# Designing a nanobody against pyrroloquinoline quinone biosynthesis protein D

Target, from Hyphomicrobiales: METSAKPRLPRGVKLRHDDVRQRWTLLAPERIFEVDGTAAAVLQLCDGERDLGRIVAELAARYNAPPAMIEKDVVAMLGDLEAKRVLDL

Starting nanobody, numbered sequentially along the chain: QVQLQESGGGLVQAGGSLRLSCAASGNSFSLYSMGWYRQAPGKERELVASIRLFNLTKYADSVKGRFTISRDNAKNTVYLQMNSLKPEDTAVYYCAATSVLGLLTPEDVGGSNLYWGQGTQVTVSS

This is the structural model for those sequences.
């Protein structure tokens, strides 16, 4: 994954919070995913404007966690999402 | 798909310590939230501790300060360190995993994508 990439949700893919069920879902054409709350926080930063470094820095500050650990988890997650065609890099 | 195998259970006197291990097999261990649950006879299974992305942890109030969950991604293993054990901690302890991004099928709508181990017995004598 290139450090200059600016991840975004592709057209037709939307992150939604269901307040009644208290869960996050990722809605895609003909697919629905249940999304962990921490994974949802990552996806909320995938706006096509933030690069990986900025996403990692914001998450490390929010969760008071080492940036290297954040980056490793984020890269693994975004790679999985791209493979599932629910994220553009 | 992940497969889970617990170990480390046994008999221990009150005040003692025990460390449970849960070895996971399968792909992408770091893309799972891991947890320990327990079920005492006649009671429902309850969450004891969980560890999510970024090593974010949560604990049941009854075990805070006594139990510590941790994970070693290189070994695909999650641990539960249990200190200051009480007879009330007696239960079968189960390792559980859920994917951080889980595809929902019509059969899974409204449910959860939890994977369970077989359980390990912990018995705390007074």
């Amino acid at each position: 994954m290139e450090t200059s990439a600016k991840p975004r949700l592709p057209r037709g893919v939307k992150l939604r919070h269901d307040d009644v069920r208290q869960r996050w879902t990722l809605l895609a054409p003909e697919r629905i995913f249940e999304v962990d709350g921490t994974a949802a926080a990552v996806l909320q930063l995938c706006d096509g404007e933030r690069d990986l470094g900025r996403i990692v820095a914001e998450l490390a500050a929010r969760y008071n966690a080492p940036p290297a650990m954040i980056e490793k988890d984020v890269v693994a997650m975004l790679g999985d999402l791209e493979a599932k065609r629910v994220l553009d890099l | 798909q992940v497969q889970l195998q617990e170990s480390g259970g046994g008999l221990v006197q009150a005040g003692g310590s025990l460390r449970l291990s849960c070895a996971a097999s399968g792909n992408s261990f770091s893309l799972y939230s891991m947890g320990w649950y327990r079920q005492a006879p006649g009671k429902e299974r309850e969450l004891v501790a969980s560890i999510r992305l970024f090593n974010l942890t949560k604990y049941a109030d009854s075990v805070k300060g006594r139990f510590t969950i941790s994970r070693d991604n290189a070994k695909n293993t999650v641990y539960l360190q249990m200190n200051s054990l009480k007879p009330e901690d007696t239960a079968v302890y189960y390792c559980a995993a859920t994917s951080v991004l889980g595809l929902l099928t019509p059969e899974d709508v409204g449910g959860s994508n939890l994977y369970w181990g077989q359980g390990t017995q912990v018995t705390v004598s007074s």

All structures, and every gain, loss or tie described here, were computed rather than measured.

## Round 1: Leu53Phe

Leu53Phe, in CDR2, made the modelled interaction much weaker. Leucine had rested against the target's Thr38, Ala39 and Asp73. Phenylalanine kept Asp73 and reached Met77 instead of the other two, while the binder's Leu31 lost its hold on the target. The ring may have been too bulky to sit beside the binder's Phe54 without disturbing nearby packing.

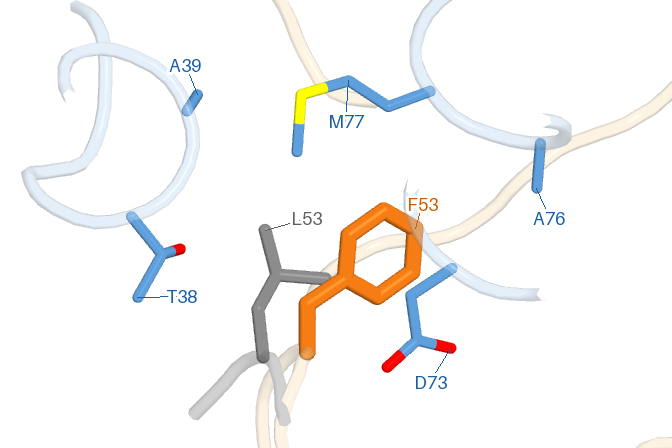
Leu53Phe near target Thr38, Ala39, Asp73 and Met77, with the old side chain gray, the new one orange and target residues blue. Dashes in these pictures mark polar contacts in a single prediction; some don't hold up in repeat predictions, and the text doesn't count them.

## Round 2: Leu31Phe

The CDR1 replacement Leu31Phe came out behind in the prediction. Leucine had lain against Ala76, Met77 and Asp80 on a target helix, where phenylalanine found no lasting contact. The binder's Arg71 gained a salt bridge to target Asp73, but its Ser33 and Val100 lost their hydrogen bonds to target Asp36. This surface seemed to suit a smaller aliphatic group.

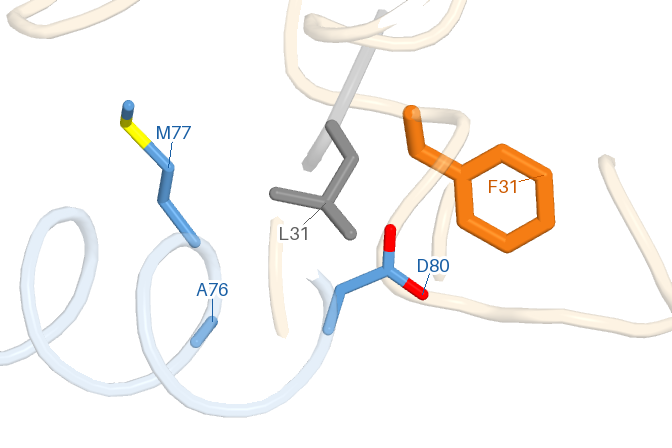
Leu31Phe beside target Ala76, Met77 and Asp80.

## Round 3: Leu101Thr and Gly111Glu

With Leu101Thr and Gly111Glu in CDR3, the modelled interaction weakened. Leu101 had contacted the target's Phe33, Leu81 and Lys84, and the shorter, more polar threonine lost Lys84. Gly111 had grazed target Arg23 and Glu34, whereas glutamate settled on no partner. Reduced hydrophobic packing or repulsion from Glu34 could have contributed.

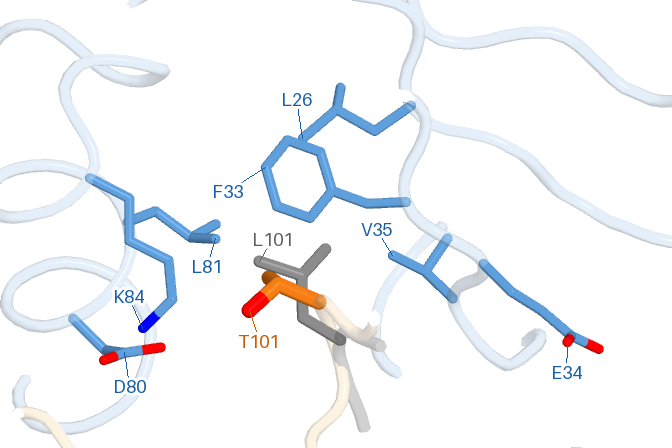
Leu101Thr among target Phe33, Leu81 and Lys84.

## Round 4: Leu56Ala

Leu56Ala, in CDR2, fell behind in the prediction. Leucine had packed against the target's Tyr63, but alanine only brushed Thr38. Although the binder's Phe54 picked up target Leu59, a methyl group was probably too short to replace the hydrophobic cover over the tyrosine.

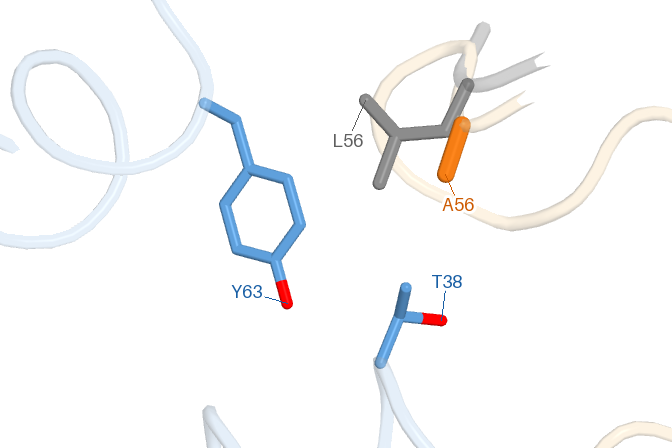
Leu56Ala with target Thr38 and Tyr63.

## Round 5: Phe54Lys and Gly110Met

Combining Phe54Lys in CDR2 with Gly110Met in CDR3 greatly weakened the modelled interaction. The binder could no longer be placed reliably. Phe54 had nestled among the target's Thr38, Val42, Tyr63, Ile70, Asp73 and Val74, with a backbone hydrogen bond to Asp73, while Gly110 had merely skimmed Arg23. A charge in that largely hydrophobic pocket was the likelier problem, though the replacements were not separated.

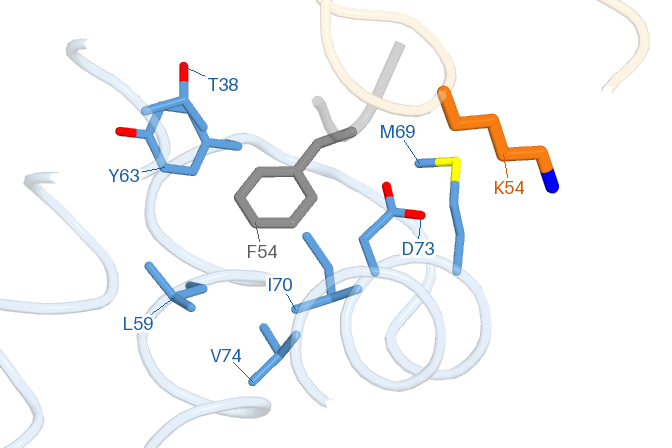
Phe54Lys laid onto the earlier design's pose, near target Thr38, Tyr63, Ile70 and Val74.

## Round 6: Phe54Val and Leu101Gln

Phe54Val with Leu101Gln came out far behind in the prediction, again leaving the binder's position uncertain. Valine offered less bulk to the target pocket around Tyr63 and Ile70, and glutamine brought a polar amide to the patch at Phe33 and Leu81. Either could have undermined hydrophobic packing.

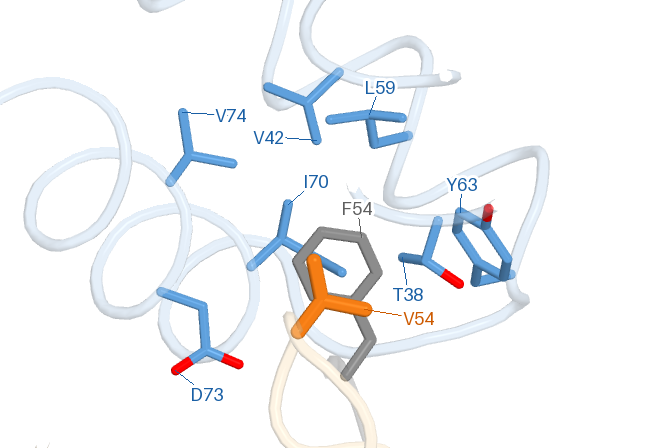
Phe54Val among target Val42, Tyr63, Ile70 and Val74.

## Round 7: Leu101Thr and Leu103Pro

In CDR3, Leu101Thr and Leu103Pro left the modelled interaction about as strong as before. The binder shifted, however. Thr101 left the target's Phe33 patch to hydrogen-bond with the backbone of Gln22, and Pro103 lost leucine's contacts with Arg31 and Phe33. New contacts from the binder's CDR1 to target Phe33, Met77 and Asp80 may have compensated. The starting nanobody remained the best design so far.

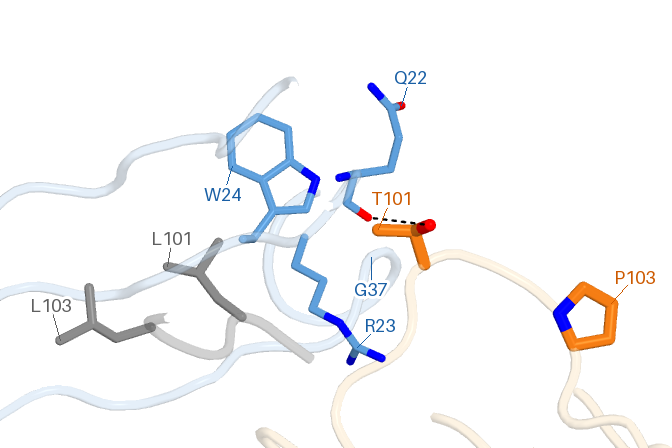
Leu101Thr and Leu103Pro, with the old binder laid onto the new pose, near target Gln22, Arg23 and Trp24.

## Round 8: Gly102Lys

The modelled interaction grew stronger with Gly102Lys in CDR3. Glycine had formed a backbone hydrogen bond with Glu34 on a target strand. Lysine preserved that bond, laid its side chain against Glu34 and formed a salt bridge with it. Adding a complementary charge without disrupting the backbone pairing plausibly explained the gain, and this became the best design so far.

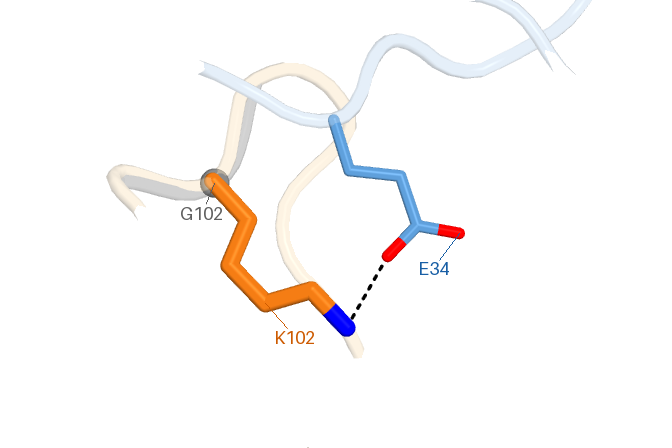
Gly102Lys next to target Glu34.

## Round 9: Leu101Tyr and Ser112Leu

Leu101Tyr and Ser112Leu, both in CDR3, finished level with the best design so far in the prediction. Tyrosine kept the target's Leu81, traded Phe33 and Lys84 for Val35 and Asp80, and hydrogen-bonded to Asp80. Leu112 reached target Glu34 and Asp36, where serine had had no regular partner, but the binder's Ser33 lost its bond to Asp36. Gains and losses apparently cancelled, and neither replacement was kept.

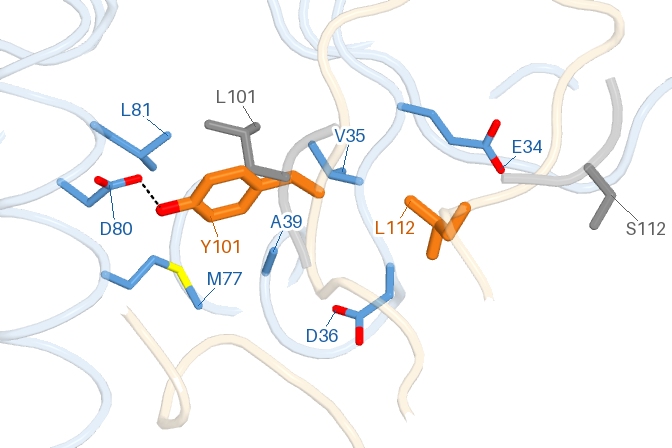
Leu101Tyr and Ser112Leu with target Glu34, Val35, Asp36, Asp80 and Leu81.

## Round 10: Leu53Phe and Phe54Ile

Pairing Leu53Phe with Phe54Ile made little difference to the modelled interaction. Ile54 retained only the target's Tyr63 and Ile70. Phe53, where leucine had by now touched just Thr38, spread to Val42, Leu59, Asp73, Val74 and Met77, taking over much of the old ring's site. Read alongside round 1, this suggested room for one aromatic ring from either position. The pair was not carried forward.

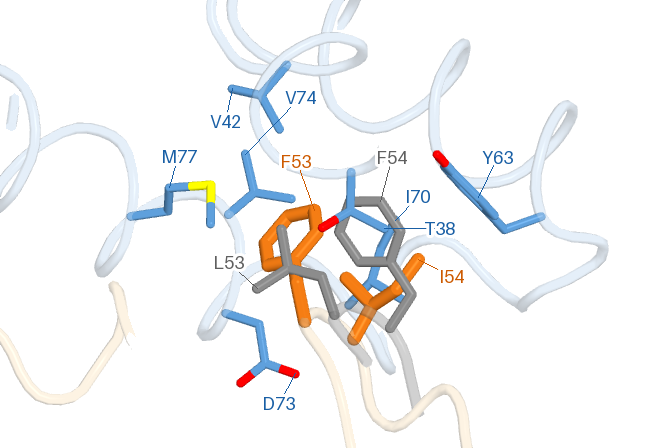
Leu53Phe and Phe54Ile among target Thr38, Val42, Tyr63, Ile70, Val74 and Met77.

## Round 11: Asn55Gly and Leu101Val

Asn55Gly in CDR2 and Leu101Val in CDR3 together came out ahead in the prediction. Position 55 only grazed the target's Met69, before and after. Valine kept leucine's contacts with target Phe33, Leu81 and Lys84 and added Val35, while the binder's Asn113 gained a hydrogen bond to target Glu34. Valine may have fitted more snugly, or glycine may have eased the CDR2 turn. Both joined Lys102 in the best design so far.

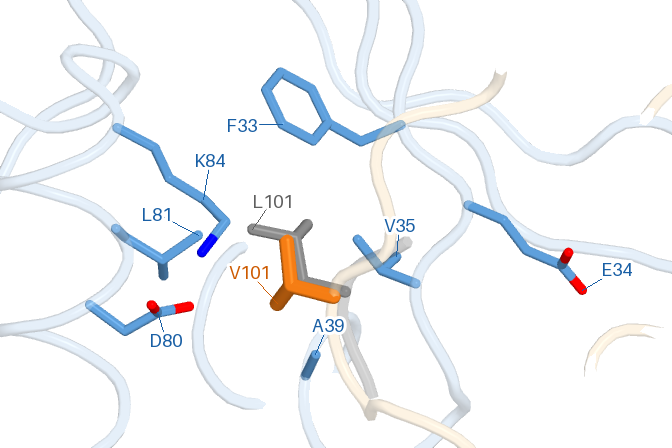
Leu101Val among target Phe33, Val35, Leu81 and Lys84.

## Round 12: Glu107Asp

Glu107Asp, in CDR3, left the modelled interaction essentially unchanged and was not kept. Neither acidic side chain engaged the target consistently. The hydrogen bond from binder Asn113 to target Glu34 disappeared without an evident cost, suggesting that it mattered little.

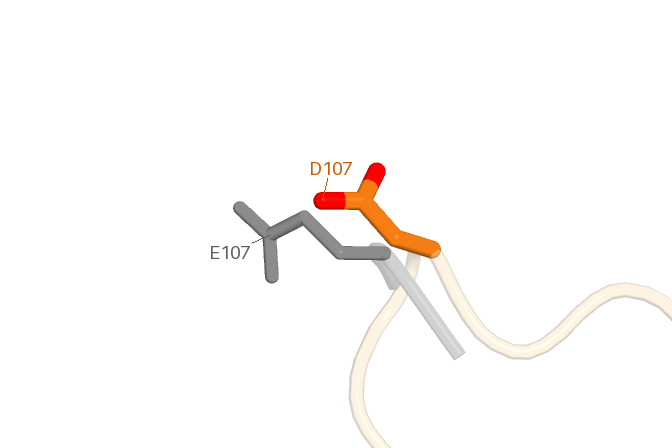
Glu107Asp, with no target residue near enough to be drawn.

## Round 13: Glu107Asp and Val109Ile

Glu107Asp combined with Val109Ile also tied in the prediction and was set aside. Position 107 again had no stable partner, and isoleucine lost valine's faint contact with the target's Arg21. This stretch of CDR3 seemed too peripheral for conservative replacements to matter.

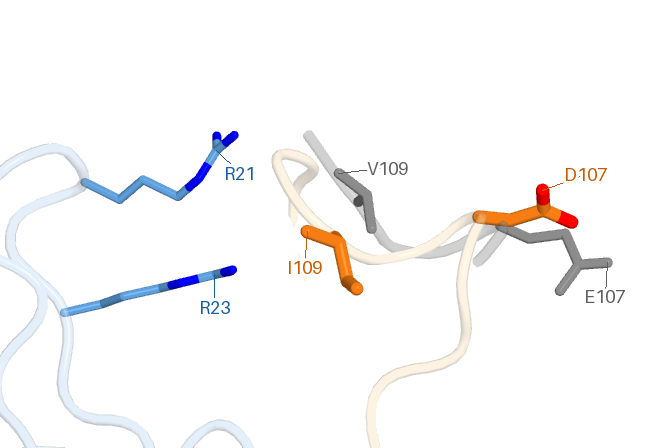
Val109Ile and Glu107Asp with target Arg21 and Arg23.

## Round 14: Thr98Val

The modelled interaction held steady with Thr98Val, near the start of CDR3. Exchanging a hydroxyl for a methyl preserved the side chain's shape, and neither residue made a persistent target contact. Threonine was retained.

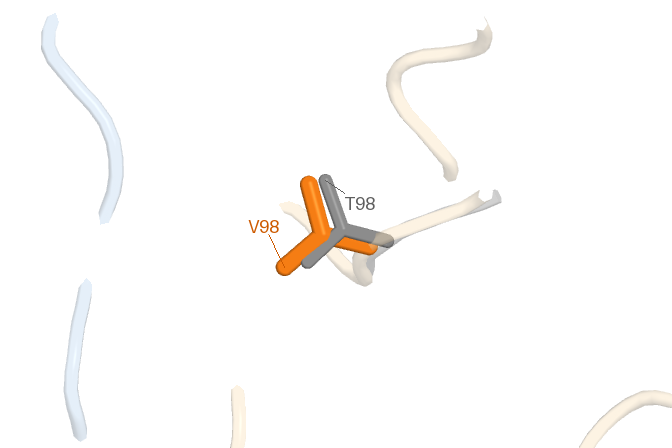
Thr98Val, with no target residue close enough to appear.

## Round 15: Leu53Ile and Phe54Met

Leu53Ile with Phe54Met gave a weaker modelled interaction. Isoleucine kept the target's Asp73 but lost Thr38. Methionine preserved most of phenylalanine's contacts, including the backbone bond to Asp73, and exchanged Val74 for Val42. The contacts alone hardly explained the decline, although a flexible chain might have filled the pocket less well than a rigid ring.

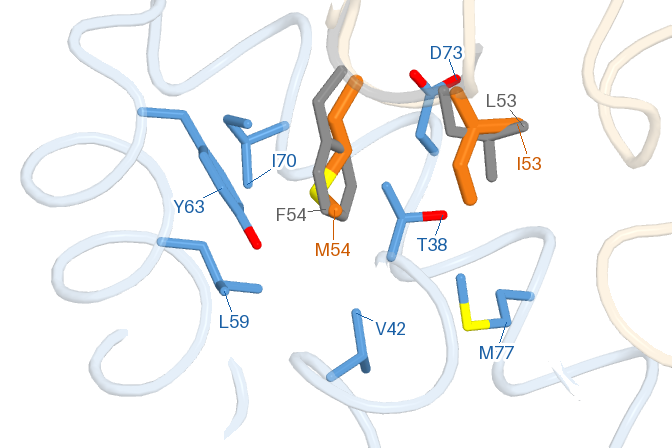
Leu53Ile and Phe54Met near target Thr38, Val42, Tyr63, Ile70 and Asp73.

## Round 16: Phe54Ile and Leu104Phe

Phe54Ile together with Leu104Phe in CDR3 landed far behind in the prediction. Ile54 kept the backbone bond to the target's Asp73 but lost packing against Asp73 and Val74, and unlike in round 10, no ring at position 53 filled in. Phe104 stayed paired with the backbone of target Ile32 but lost leucine's packing on Phe33 and Glu34. Both sites probably suffered, in unknown proportions.

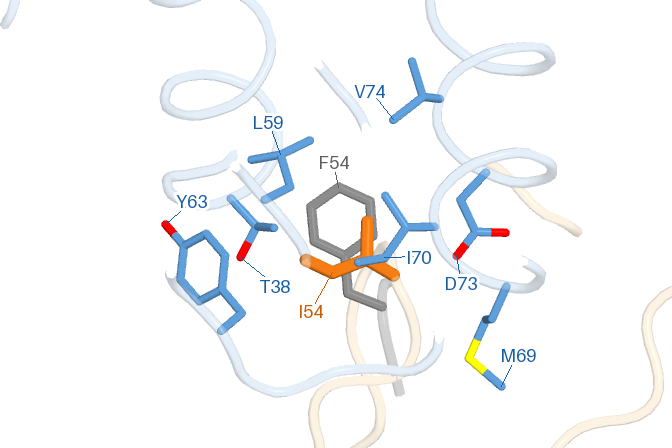
Phe54Ile among target Thr38, Tyr63, Ile70, Asp73 and Val74.

## Round 17: Leu53Gly and Leu104Ile

With Leu53Gly and Leu104Ile, the modelled interaction was neither clearly stronger nor weaker. Glycine only brushed the target's Thr38 and Asp73, where leucine had packed. Ile104 reproduced leucine's backbone bond to Ile32 and its packing on Ile32, Phe33 and Glu34. The side chain at 53 thus appeared dispensable while Phe54 was present. Neither replacement was adopted.

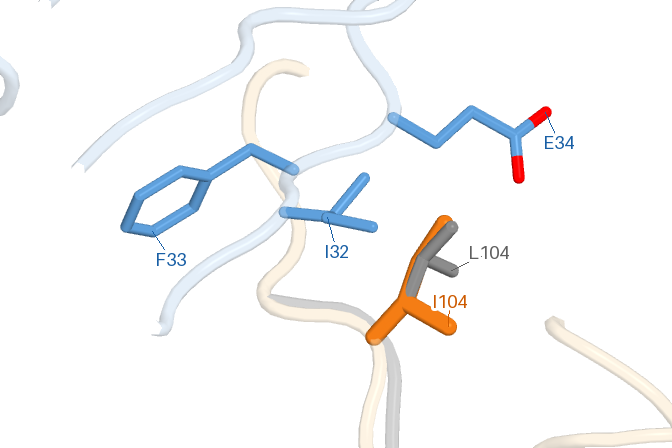
Leu104Ile against target Ile32, Phe33 and Glu34.

## Round 18: Val109Tyr

Val109Tyr drew level in the prediction and was not kept. Valine had just skimmed the target's Arg21, and the larger tyrosine found no regular partner, again suggesting a position outside the working interface.

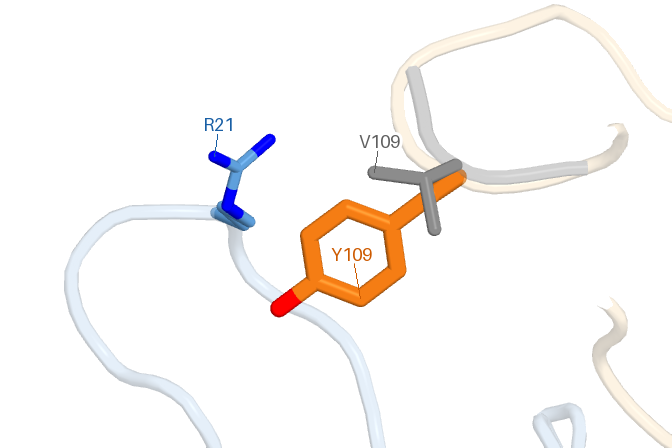
Val109Tyr near target Arg21.

## The resulting design and the target's preferences

The best design overall came from round 11 and carried Asn55Gly, Leu101Val and Gly102Lys. It came out ahead of the starting nanobody in the prediction, with a confidently modelled interface.

Final sequence: QVQLQESGGGLVQAGGSLRLSCAASGNSFSLYSMGWYRQAPGKERELVASIRLFGLTKYADSVKGRFTISRDNAKNTVYLQMNSLKPEDTAVYYCAATSVVKLLTPEDVGGSNLYWGQGTQVTVSS

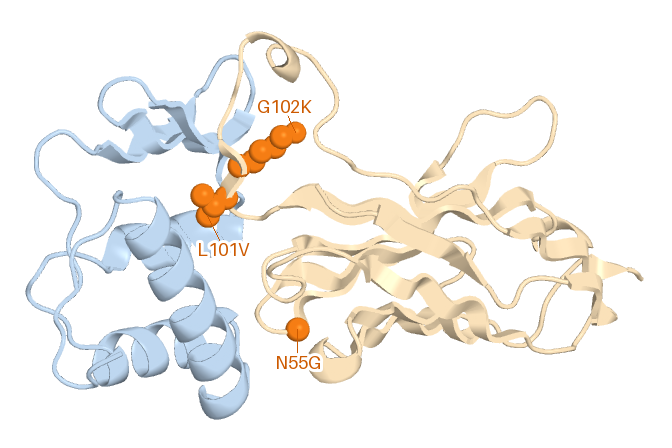
The whole final complex, with the target pale blue, the binder pale orange and side chains that differ from the start as orange spheres.

On the target's helices, the predictions favor an aromatic ring in the pocket lined by Thr38, Tyr63, Ile70 and Val74. Binder Phe54 supplied it, and Phe53 could stand in when position 54 was isoleucine. They also favor leucine at binder position 31, against target Ala76, Met77 and Asp80, and at 56, against Tyr63.

Along the target's strand, they favor backbone hydrogen bonds from binder positions 100, 102 and 104 to target Asp36, Glu34 and Ile32, with binder Ser33 also bonding to Asp36. The preferred side chains were valine at 101 (tested alongside Gly55), leucine or isoleucine at 104, and lysine at 102, although its salt bridge to Glu34 did not persist in the final model. Binder Leu103 covered target Arg31 and Phe33.

The predictions argue against phenylalanine at 31, alanine at 56, rings at both 53 and 54, or a ring at neither. Lysine at 54, glutamine at 101 and phenylalanine at 104 also warrant caution, though each was tested only in a pair. The replacements tried at 98, 107 and 109 offered no predicted benefit.